Shaping an antibody Fv against a bacterial winged helix-turn-helix protein

The target was a bacterial protein containing a winged helix-turn-helix domain, and the sequence used here may cover only one domain of it.

Target sequence: MISDIGFAAGAIWKKLKEEGEMVITRLKRKTGLPINMFYMGLGWLAREDKLNFRRERRTIYVSLKDEN

The binder was an antibody Fv, made of a heavy and a light variable domain.

Starting design: VH: EVQLVESGPALVKPTQTLTLTCSFSGFSLSTDFVIISWIRQPPGKALEWLALILSFTNSSYITYSSSLKTRLTISKDTSKSQVVLTMTNMDPVDTATYYCARIDFLEYSSHGVLDLWGRGTLVTVSS VL: QPVLTQPPSASGTPGQRVTISCSGSSSNIGSNYVSWYQQVPGTAPKLLIYGNNKRPSGVPDRFSGSKSATSASLAISGLQSEDEADYYCAARDSSSSAYVVFGGGTKLTVL

Folding the sequences together gives this model.
């Protein structure tokens, strides 16, 4: 379980690193992760303070922070 | 260019502790999500997975082979972009080529794959 | 004893098609993706197939993988002398804490 969350975080990070900012639902689809595992992995990355979230109306965009 | 290089002693005496270092370039432990795994291969025999470390910034998660768990320690040095494997109480049966490899996420890979391997370092354990 | 069973050797002549089998169980091949690694003697392993049947960039399309139930197969068409190597299948095993378990390897000889 906990190692699976770490792998999910890595998959999410890699997709954002390769493709940049994208809509959160598109990111989930591109990783192929189950929805629960996707959000747990996203939570790991968010806890590390490495994500930007941008809300535009009803759409949430996610990206990696550039500082690192 | 992305590379991994193993370093450590070529010879170790029985009962001694082996320390191996995986040094990498083209990516950074301070900025990247990095997963490094150690694998060994006795001469003429199959590959055996040893351990991995998932590293992101100051956080990490570590998993060891259950049969070798009491003998293995893996750590990282973020500033040097290095991962270190320590194996205690070496024995002649531990003679092998030791590899470090990066686990990377290719399309639709849920737990990644061992995409990039170092060249390996032969460690001989003899009296 | 490897969790995944491969024939210890295989052979073929240039231009032929060769298959290498990998037999596992429901806890590994049956429920997890299969990868294949090529190891030319004296060199490090190289990823050849991942996700059961996908090729990373730079791997010729004459290499293909498949999976059915608890078994996997690597096929090499148009066999070439440079294909002479050891081939390992690999998968996660849900009954193990290990990241990956490897097959025992198959030595392919090109005659």
């Amino acid at each position: 379980m906990i190692s699976d969350i770490g792998f999910a975080a890595g998959a999410i990070w890699k997709k954002l690193k390769e493709e940049g900012e994208m809509v959160i639902t598109r990111l989930k689809r591109k990783t192929g992760l189950p929805i629960n595992m996707f959000y747990m992995g996203l939570g790991w990355l968010a806890r590390e303070d490495k994500l930007n979230f941008r809300r535009e109306r009803r759409t949430i965009y996610v990206s990696l922070k550039d500082e690192n | 260019e992305v590379q991994l290089v193993e370093s450590g002693p070529a010879l170790v005496k029985p009962t001694q502790t082996l320390t191996l270092t995986c040094s990498f370039s083209g990516f950074s432990l301070s900025t990247d999500f990095v997963i490094i795994s150690w694998i060994r291969q006795p001469p003429g025999k199959a590959l055996e997975w040893l351990a991995l470390i998932l590293s992101f910034t100051n956080s990490s998660y570590i998993t060891y082979s259950s049969s070798l768990k009491t003998r293995l320690t893996i750590s990282k040095d973020t500033s040097k972009s290095q991962v270190v494997l320590t194996m205690t109480n070496m024995d002649p049966v531990d003679t092998a080529t030791y590899y470090c490899a990066r686990i990377d996420f290719l399309e639709y890979s849920s737990h990644g794959v061992l995409d990039l391997w170092g060249r390996g370092t032969l460690v001989t354990v003899s009296s | 004893q490897p969790v995944l069973t491969q024939p210890p050797s295989a052979s073929g002549t240039p231009g032929q098609r060769v298959t290498i089998s990998c037999s596992g169980s429901s806890s590994n091949i049956g429920s997890n993706y299969v990868s294949w690694y090529q190891q030319v003697p004296g060199t490090a392993p190289k990823l050849l197939i991942y996700g059961n049947n996908k090729r990373p960039s730079g791997v010729p399309d004459r290499f293909s993988g498949s999976k059915s139930a608890t078994s996997a197969s690597l096929a090499i068409s148009g066999l070439q002398s440079e294909d002479e190597a050891d081939y390992y299948c690999a998968a996660r095993d849900s009954s193990s804490s290990a990241y990956v378990v490897f097959g025992g390897g198959t030595k392919l000889t090109v005659l």

The site was mostly helical. One stretch supplied I2, S3, D4, G6, F7, A9, G10, A11, W13 and K14, another supplied W44, L45 and E48, and K50 lay in a nearby loop. Its small and hydrophobic residues were thus bordered by charges.

Binder residues carry the prefix H: or L: for the heavy or light chain, and target residues have none. Numbering runs sequentially along each chain and follows no antibody scheme. Every structure and effect on binding described here came from computation, with nothing measured in an experiment. Each step mutated the reference, meaning the best design so far, and was compared with it.

Step 1. H:L52→H + H:F56→Y changed CDR-H2, where H:L52 had only grazed F7 and H:F56 had packed against W13, L45, E48 and K50. Predicted affinity was far lower, and the starting design remained the reference. No reliable pose emerged. Both mutations added polarity, which may have been costly beside hydrophobic surface, but their effects could not be separated.

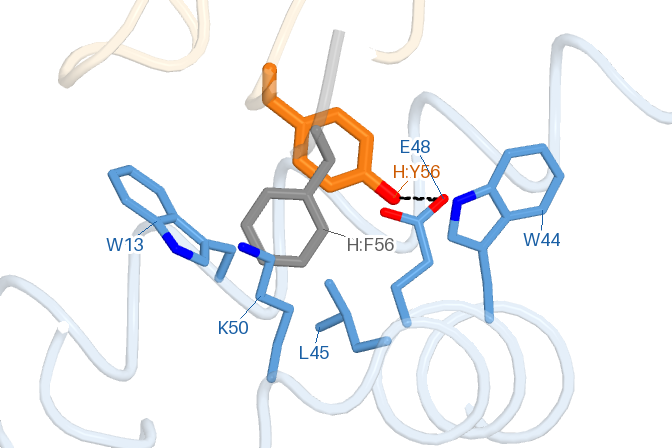
H:F56→Y is shown with W13, W44, L45, E48 and K50, with the old side chain in gray, the new one in orange and target residues in blue. In every panel, a dashed line is a polar contact in that particular model; the text goes by what most predictions agree on, which may be fewer bonds.

Step 2. H:D32→N removed the charge from a CDR-H1 residue that rested against W13. The variant was predicted to bind worse and was dropped. The asparagine made only marginal contact with W13, although H:Y61 picked up W44. Since aspartate and asparagine are nearly the same size, the charge or hydrogen-bonding pattern may have helped position this loop.

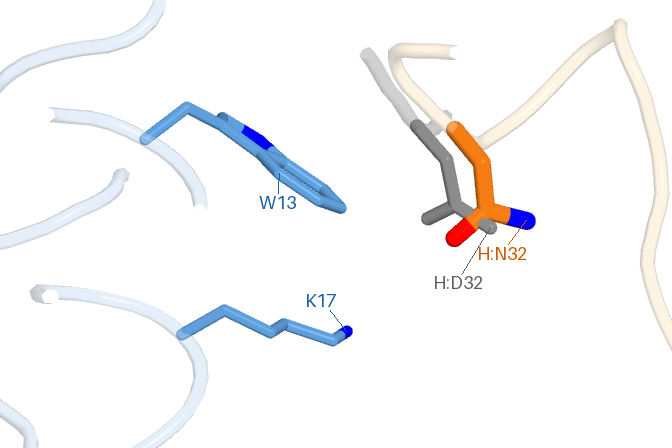
H:D32→N is shown with W13 and K17.

Step 3. H:F56→R + H:F105→D put charges in place of two aromatic rings. H:F56 had contacted W13, L45, E48 and K50, while H:F105 in CDR-H3 had covered F7, G10, A11 and K14. The pair was predicted to impair binding severely, and the complex could not be modelled with confidence. Opposite charges lay nearby on E48 and K14, but any attraction probably could not repay the cost of pressing charged groups against a largely nonpolar surface.

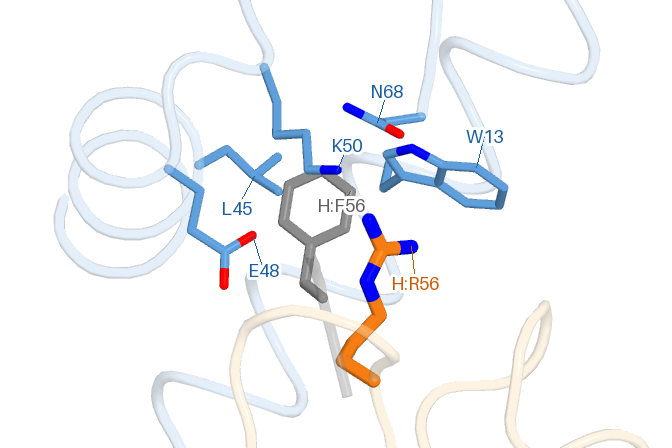
H:F56→R is shown with W13, L45, E48, K50 and N68.

Step 4. H:L54→M + H:N58→H altered CDR-H2, where H:L54 had packed on F7 and H:N58 had scarcely reached E48. Predicted affinity was higher, and both mutations entered the reference. The methionine lay against S3 and G6, while the histidine hydrogen-bonded to E48 through its own backbone and also bonded to the backbone of E48. H:Y61 gained W44 and H:Y108 gained L33 and P34, as H:I35 and L:Y99 lost F7. A flexible methionine may have suited the shallow surface at G6, and the new bonds may have secured the loop, but neither mutation was tested alone.

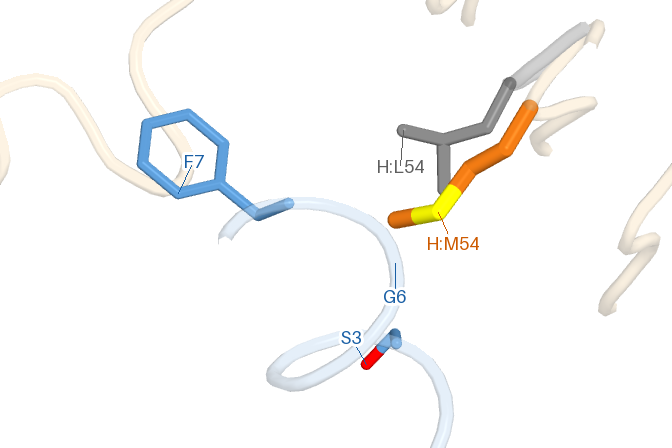
H:L54→M is shown with S3, G6 and F7.

Step 5. H:H58→N + H:D104→L reverted the histidine bonded to E48 and replaced the CDR-H3 aspartate that formed a salt bridge with K14. This design was predicted to bind worse, so the reference stood. The asparagine kept only the bond made by its own backbone, and the leucine merely packed on K14. New F7 contacts from H:I35 and H:M54 and a backbone bond from H:F105 to K14 did not compensate. Either polar loss could have been responsible.

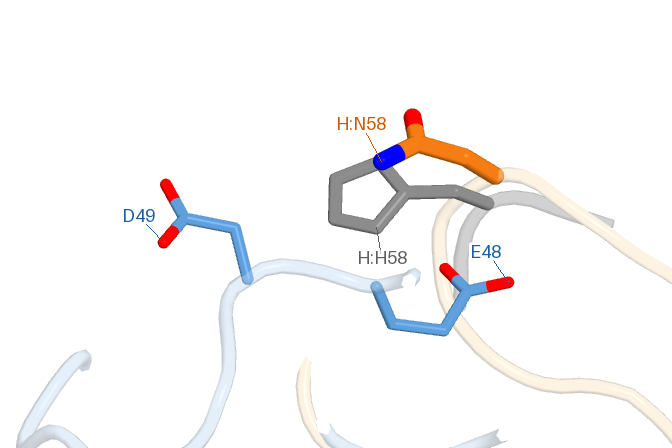
H:H58→N is shown with E48 and D49.

Step 6. H:F33→H + H:D104→Q replaced a CDR-H1 ring that packed on G10, W13 and L45, along with the salt-bridge partner of K14. Predicted affinity was lower, and neither mutation was kept. The histidine retained only W13, and the glutamine touched K14 with no charge to pair with it. Reduced hydrophobic coverage and the missing salt bridge were both plausible causes.

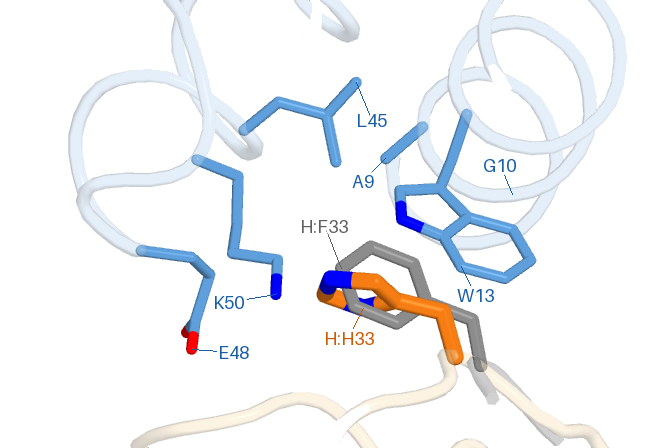
H:F33→H is shown with A9, G10, W13, L45, E48 and K50.

Step 7. H:T57→G removed a CDR-H2 side chain that had packed against K50 and hydrogen-bonded to it. The mutation was predicted to improve binding and became part of the reference. The glycine hardly touched K50, while H:I35 regained F7. The lost bond was evidently dispensable. Glycine allows backbone angles that threonine disfavors, so the loop may have settled more comfortably, although the contacts alone did not explain the gain.

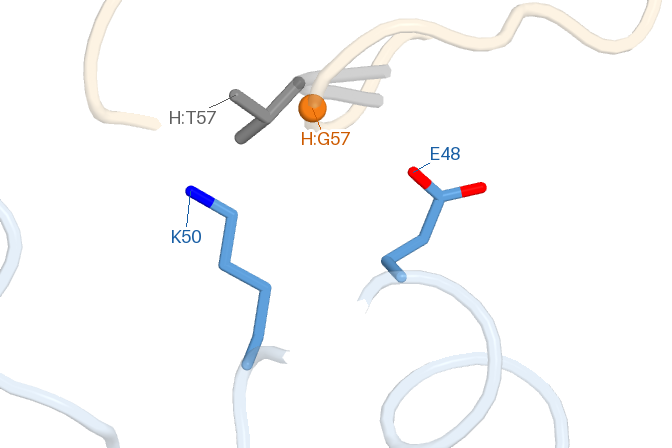
H:T57→G is shown with E48 and K50.

Step 8. H:F33→L + H:F56→D removed two rings that shared part of the site. H:F33 by then contacted G6, A9, G10, W13, W44 and L45, and H:F56 lay against W13, L45, E48 and K50. The variant was predicted to bind much worse and had no dependable pose, leaving the reference unchanged. Leucine may have covered too little of the patch, and aspartate may have repelled E48, but this pair could not show whether both mattered.

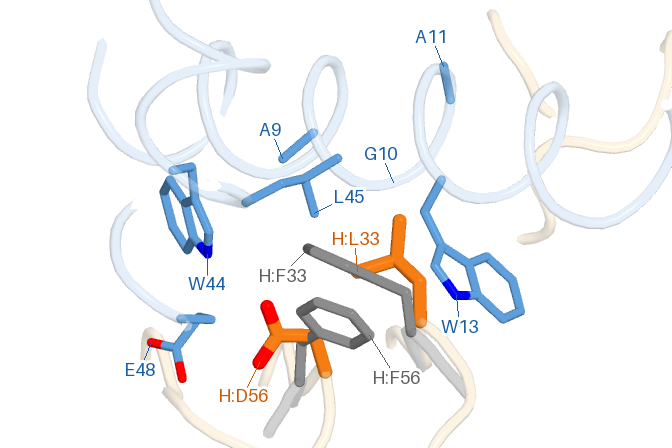
H:F33→L + H:F56→D is shown laid onto the reference pose, with A9, G10, A11, W13, W44, L45 and E48.

Step 9. L:R92→L replaced the CDR-L3 arginine that hydrogen-bonded to S3 and formed a salt bridge with D4. Predicted affinity was much lower, and the arginine stayed. The leucine found no lasting contact with the target, and new packing of H:L106 on K14 did not make up for it. This polar end of the helix seemed to favor a long, positively charged hydrogen-bond donor.

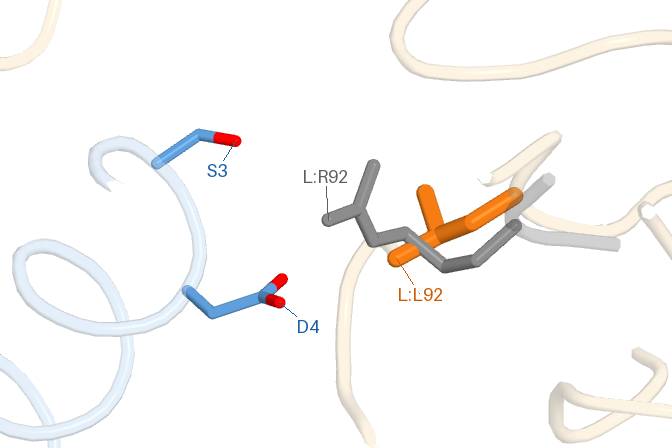
L:R92→L is shown with S3 and D4.

Step 10. H:D104→E lengthened the acidic side chain paired with K14. Predicted affinity was about the same, so the reference kept aspartate. Glutamate preserved the salt bridge, while H:M54 and H:S59 gained contacts and H:I103 and H:Y108 lost some. Taken with steps 5 and 6, this suggested that charge mattered more than length here, though those steps each carried a second mutation.

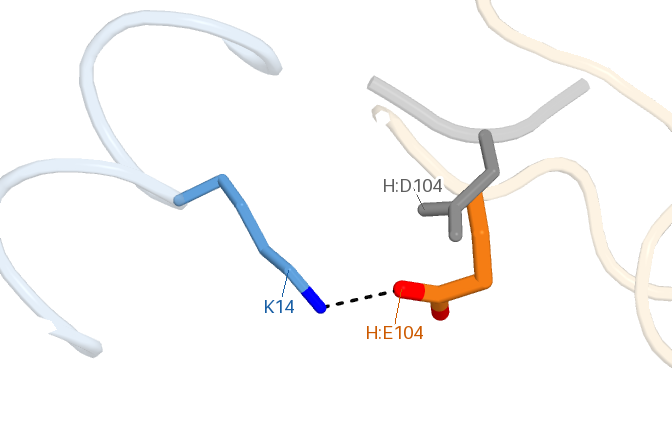
H:D104→E is shown with K14.

Step 11. H:F33→L, this time alone, replaced the ring spanning G6, A9, G10, W13, W44 and L45. It was predicted to impair binding sharply and was discarded. Again no trustworthy pose appeared, so this mutation could have accounted for step 8 by itself. Hydrophobicity was apparently not enough. Glycine and alanine leave room on a helix surface that a broad, flat ring probably filled better than a branched chain.

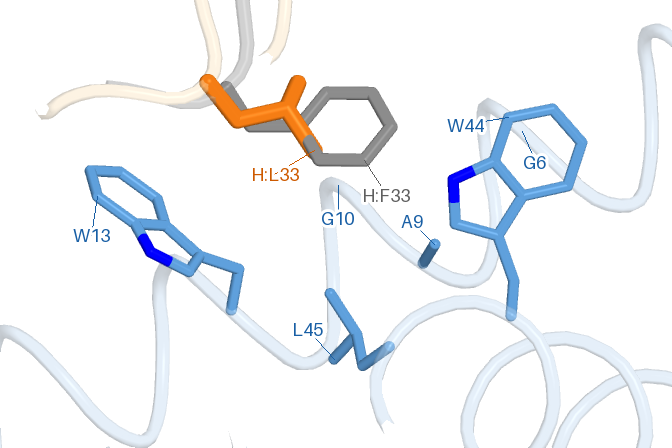
H:F33→L is shown with G6, A9, G10, W13, W44 and L45.

Step 12. H:F56→A + H:Y108→R removed the ring against W13, L45, E48 and K50 and the CDR-H3 tyrosine against L33 and P34. Predicted binding changed little, and the reference was retained. The alanine touched only E48, and the arginine hydrogen-bonded to the backbone of R29. The backbones of H:S30 and H:T31 also bonded to K50. Neither ring appeared essential, although these new bonds may have masked a loss.

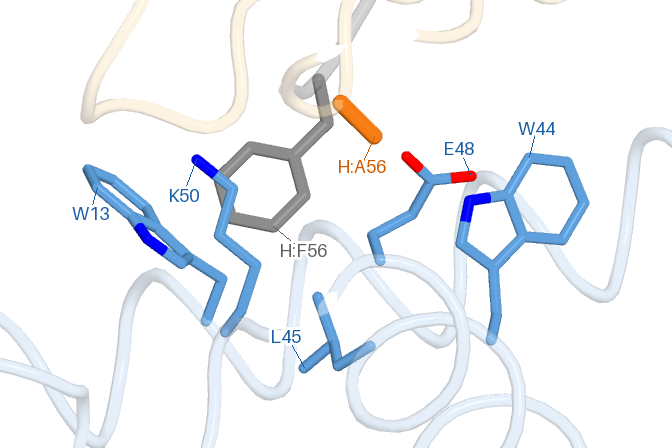
H:F56→A is shown with W13, W44, L45, E48 and K50.

Step 13. H:Y61→R + H:F105→M replaced the CDR-H2 tyrosine on I2, S3 and W44 and the ring over F7, G10, A11 and K14. The variant was predicted to bind about as well as the reference and was not adopted. The arginine kept I2 and W44, and the methionine kept F7, G10 and A11. Both side chains have long nonpolar stretches, which probably stood in for much of the aromatic packing.

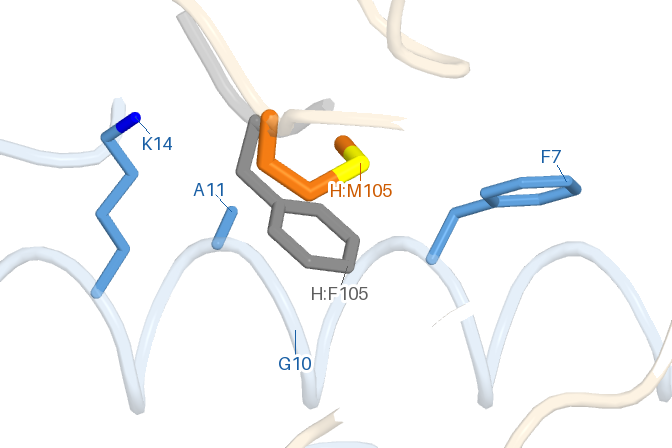
H:F105→M is shown with F7, G10, A11 and K14.

Step 14. H:Y61→N + H:F105→A put shorter side chains at the same positions, which had covered I2, S3 and W44 and the surface from F7 to K14. Predicted affinity was far lower, and the pair was set aside. The asparagine had no stable target contact. The alanine still touched F7 and G10 and made a backbone-to-backbone bond with A11, but H:F33 lost L45 and H:S59 lost its bond to E48. The contrast with step 13 suggested that at least one of these positions needed nonpolar bulk.

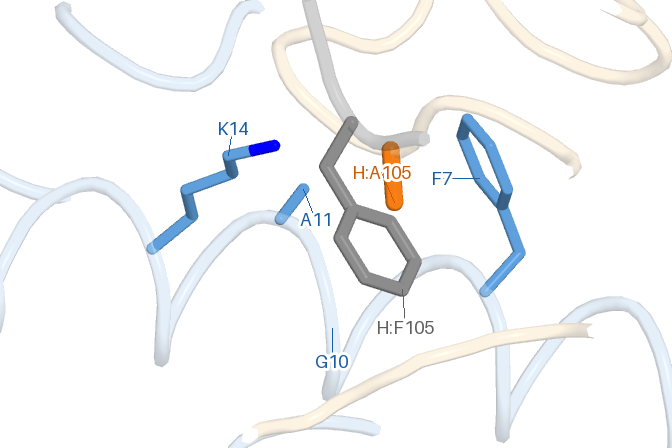
H:F105→A is shown with F7, G10, A11 and K14.

Step 15. H:Y61→S + L:R92→I changed the tyrosine on I2, S3 and W44 and the arginine bonded to S3 and D4. Together they were predicted to impair binding, and the reference held. The serine reached only W44, and the isoleucine made no consistent contact. Losing the arginine was a likely cause, given step 9, although the contacts did not reveal why this decline was milder.

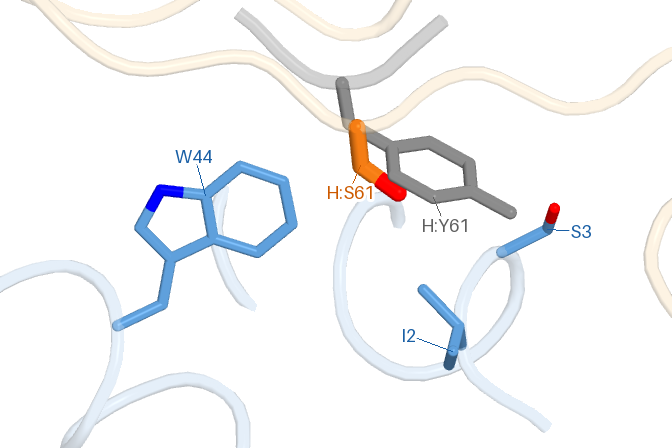
H:Y61→S is shown with I2, S3 and W44.

Step 16. H:F33→R placed a charge where the ring had met G6, A9, G10, W13, W44 and L45. The design was predicted to bind far worse and was rejected. Its pose was too uncertain to interpret. That uncharged patch probably offered little in return for stripping water from an arginine. Like histidine and leucine, arginine lacks phenylalanine's broad nonpolar ring.

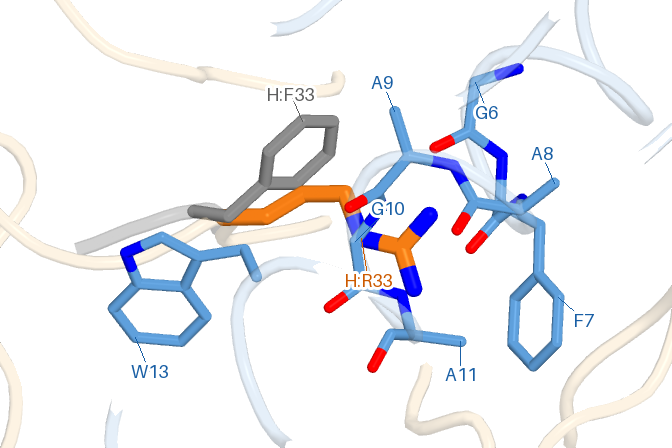
H:F33→R is shown laid onto the reference pose, with G6, F7, A8, A9, G10, A11 and W13.

Step 17. H:Y108→F + H:H111→Y altered CDR-H3, where H:Y108 had packed on L33 and P34, and H:H111 had touched D4 and F7 and hydrogen-bonded to D4. Predicted affinity was much lower, so neither was carried forward. The phenylalanine preserved the packing at position 108. The new tyrosine contacted F7 and L33 but lost D4, while L:Y99 regained F7. That missing bond, or the larger ring, made H:H111→Y the likelier cause, though it was not isolated.

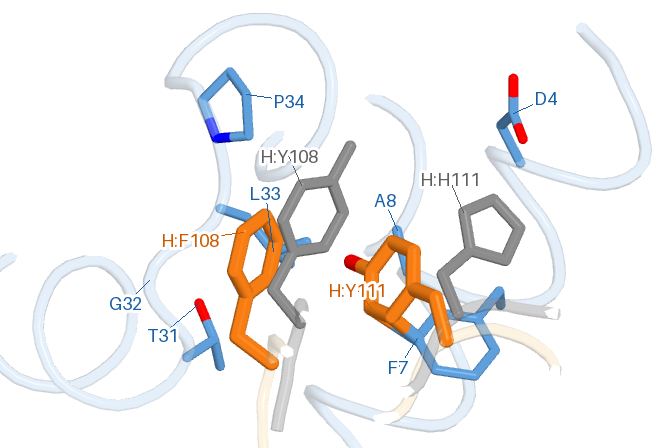
H:Y108→F + H:H111→Y is shown with D4, F7, A8, T31, G32, L33 and P34.

Step 18. H:F56→N + H:Y61→I replaced the CDR-H2 rings on W13, L45, E48 and K50 and on I2, S3 and W44. This variant was predicted to bind better and became the reference. The asparagine hydrogen-bonded to the backbone of W44 and packed on W44 and E48, while the isoleucine kept I2 and W44. H:S59 gained a bond to W44, H:T31 a backbone bond to K50 and H:M54 contact with F7, as H:I103 and H:Y108 lost their packing. Smaller side chains may have let the loop fit more closely around W44, but the credit could not be divided.

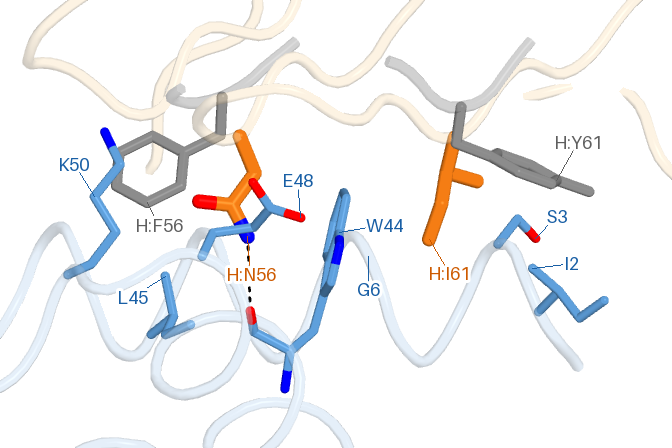
H:F56→N + H:Y61→I is shown with I2, S3, G6, W44, L45, E48 and K50.

The best design overall came from step 18 and carried H:L54→M + H:F56→N + H:T57→G + H:N58→H + H:Y61→I, all in CDR-H2. Its predicted affinity was far higher than that of the start, and its interface was modelled with confidence.

Final design: VH: EVQLVESGPALVKPTQTLTLTCSFSGFSLSTDFVIISWIRQPPGKALEWLALIMSNGHSSIITYSSSLKTRLTISKDTSKSQVVLTMTNMDPVDTATYYCARIDFLEYSSHGVLDLWGRGTLVTVSS VL: QPVLTQPPSASGTPGQRVTISCSGSSSNIGSNYVSWYQQVPGTAPKLLIYGNNKRPSGVPDRFSGSKSATSASLAISGLQSEDEADYYCAARDSSSSAYVVFGGGTKLTVL

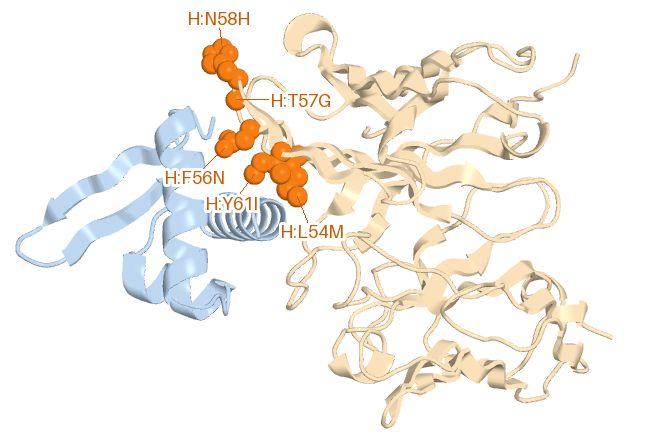
The whole final complex is shown with the target in pale blue, the binder in pale orange and the side chains that differ from the start as orange spheres.

Against this target, the predictions favored a hydrophobic center. It rested on phenylalanine at H:33, against A9, G10, W13, W44 and L45, and a large nonpolar residue at H:105, over F7, G10 and A11. Around it they favored an acid at H:104 for K14, aspartate at H:32 beside W13, and histidine at H:111 for D4. Arginine at L:92 was also preferred, although its salt bridge to D4 was not among the final model's contacts.

CDR-H2 offered the most room for change. The predictions favored methionine at H:54, glycine at H:57, small neutral asparagine at H:56 and histidine at H:58 for bonds around W44 and E48, and enough nonpolar reach at H:61 to meet I2 and W44. Among these, only the glycine's benefit was shown in isolation. The predictions argued against replacing H:F33, putting charges on the hydrophobic center, shortening H:61 and H:105 together, or giving up the polar partners of D4 and K14.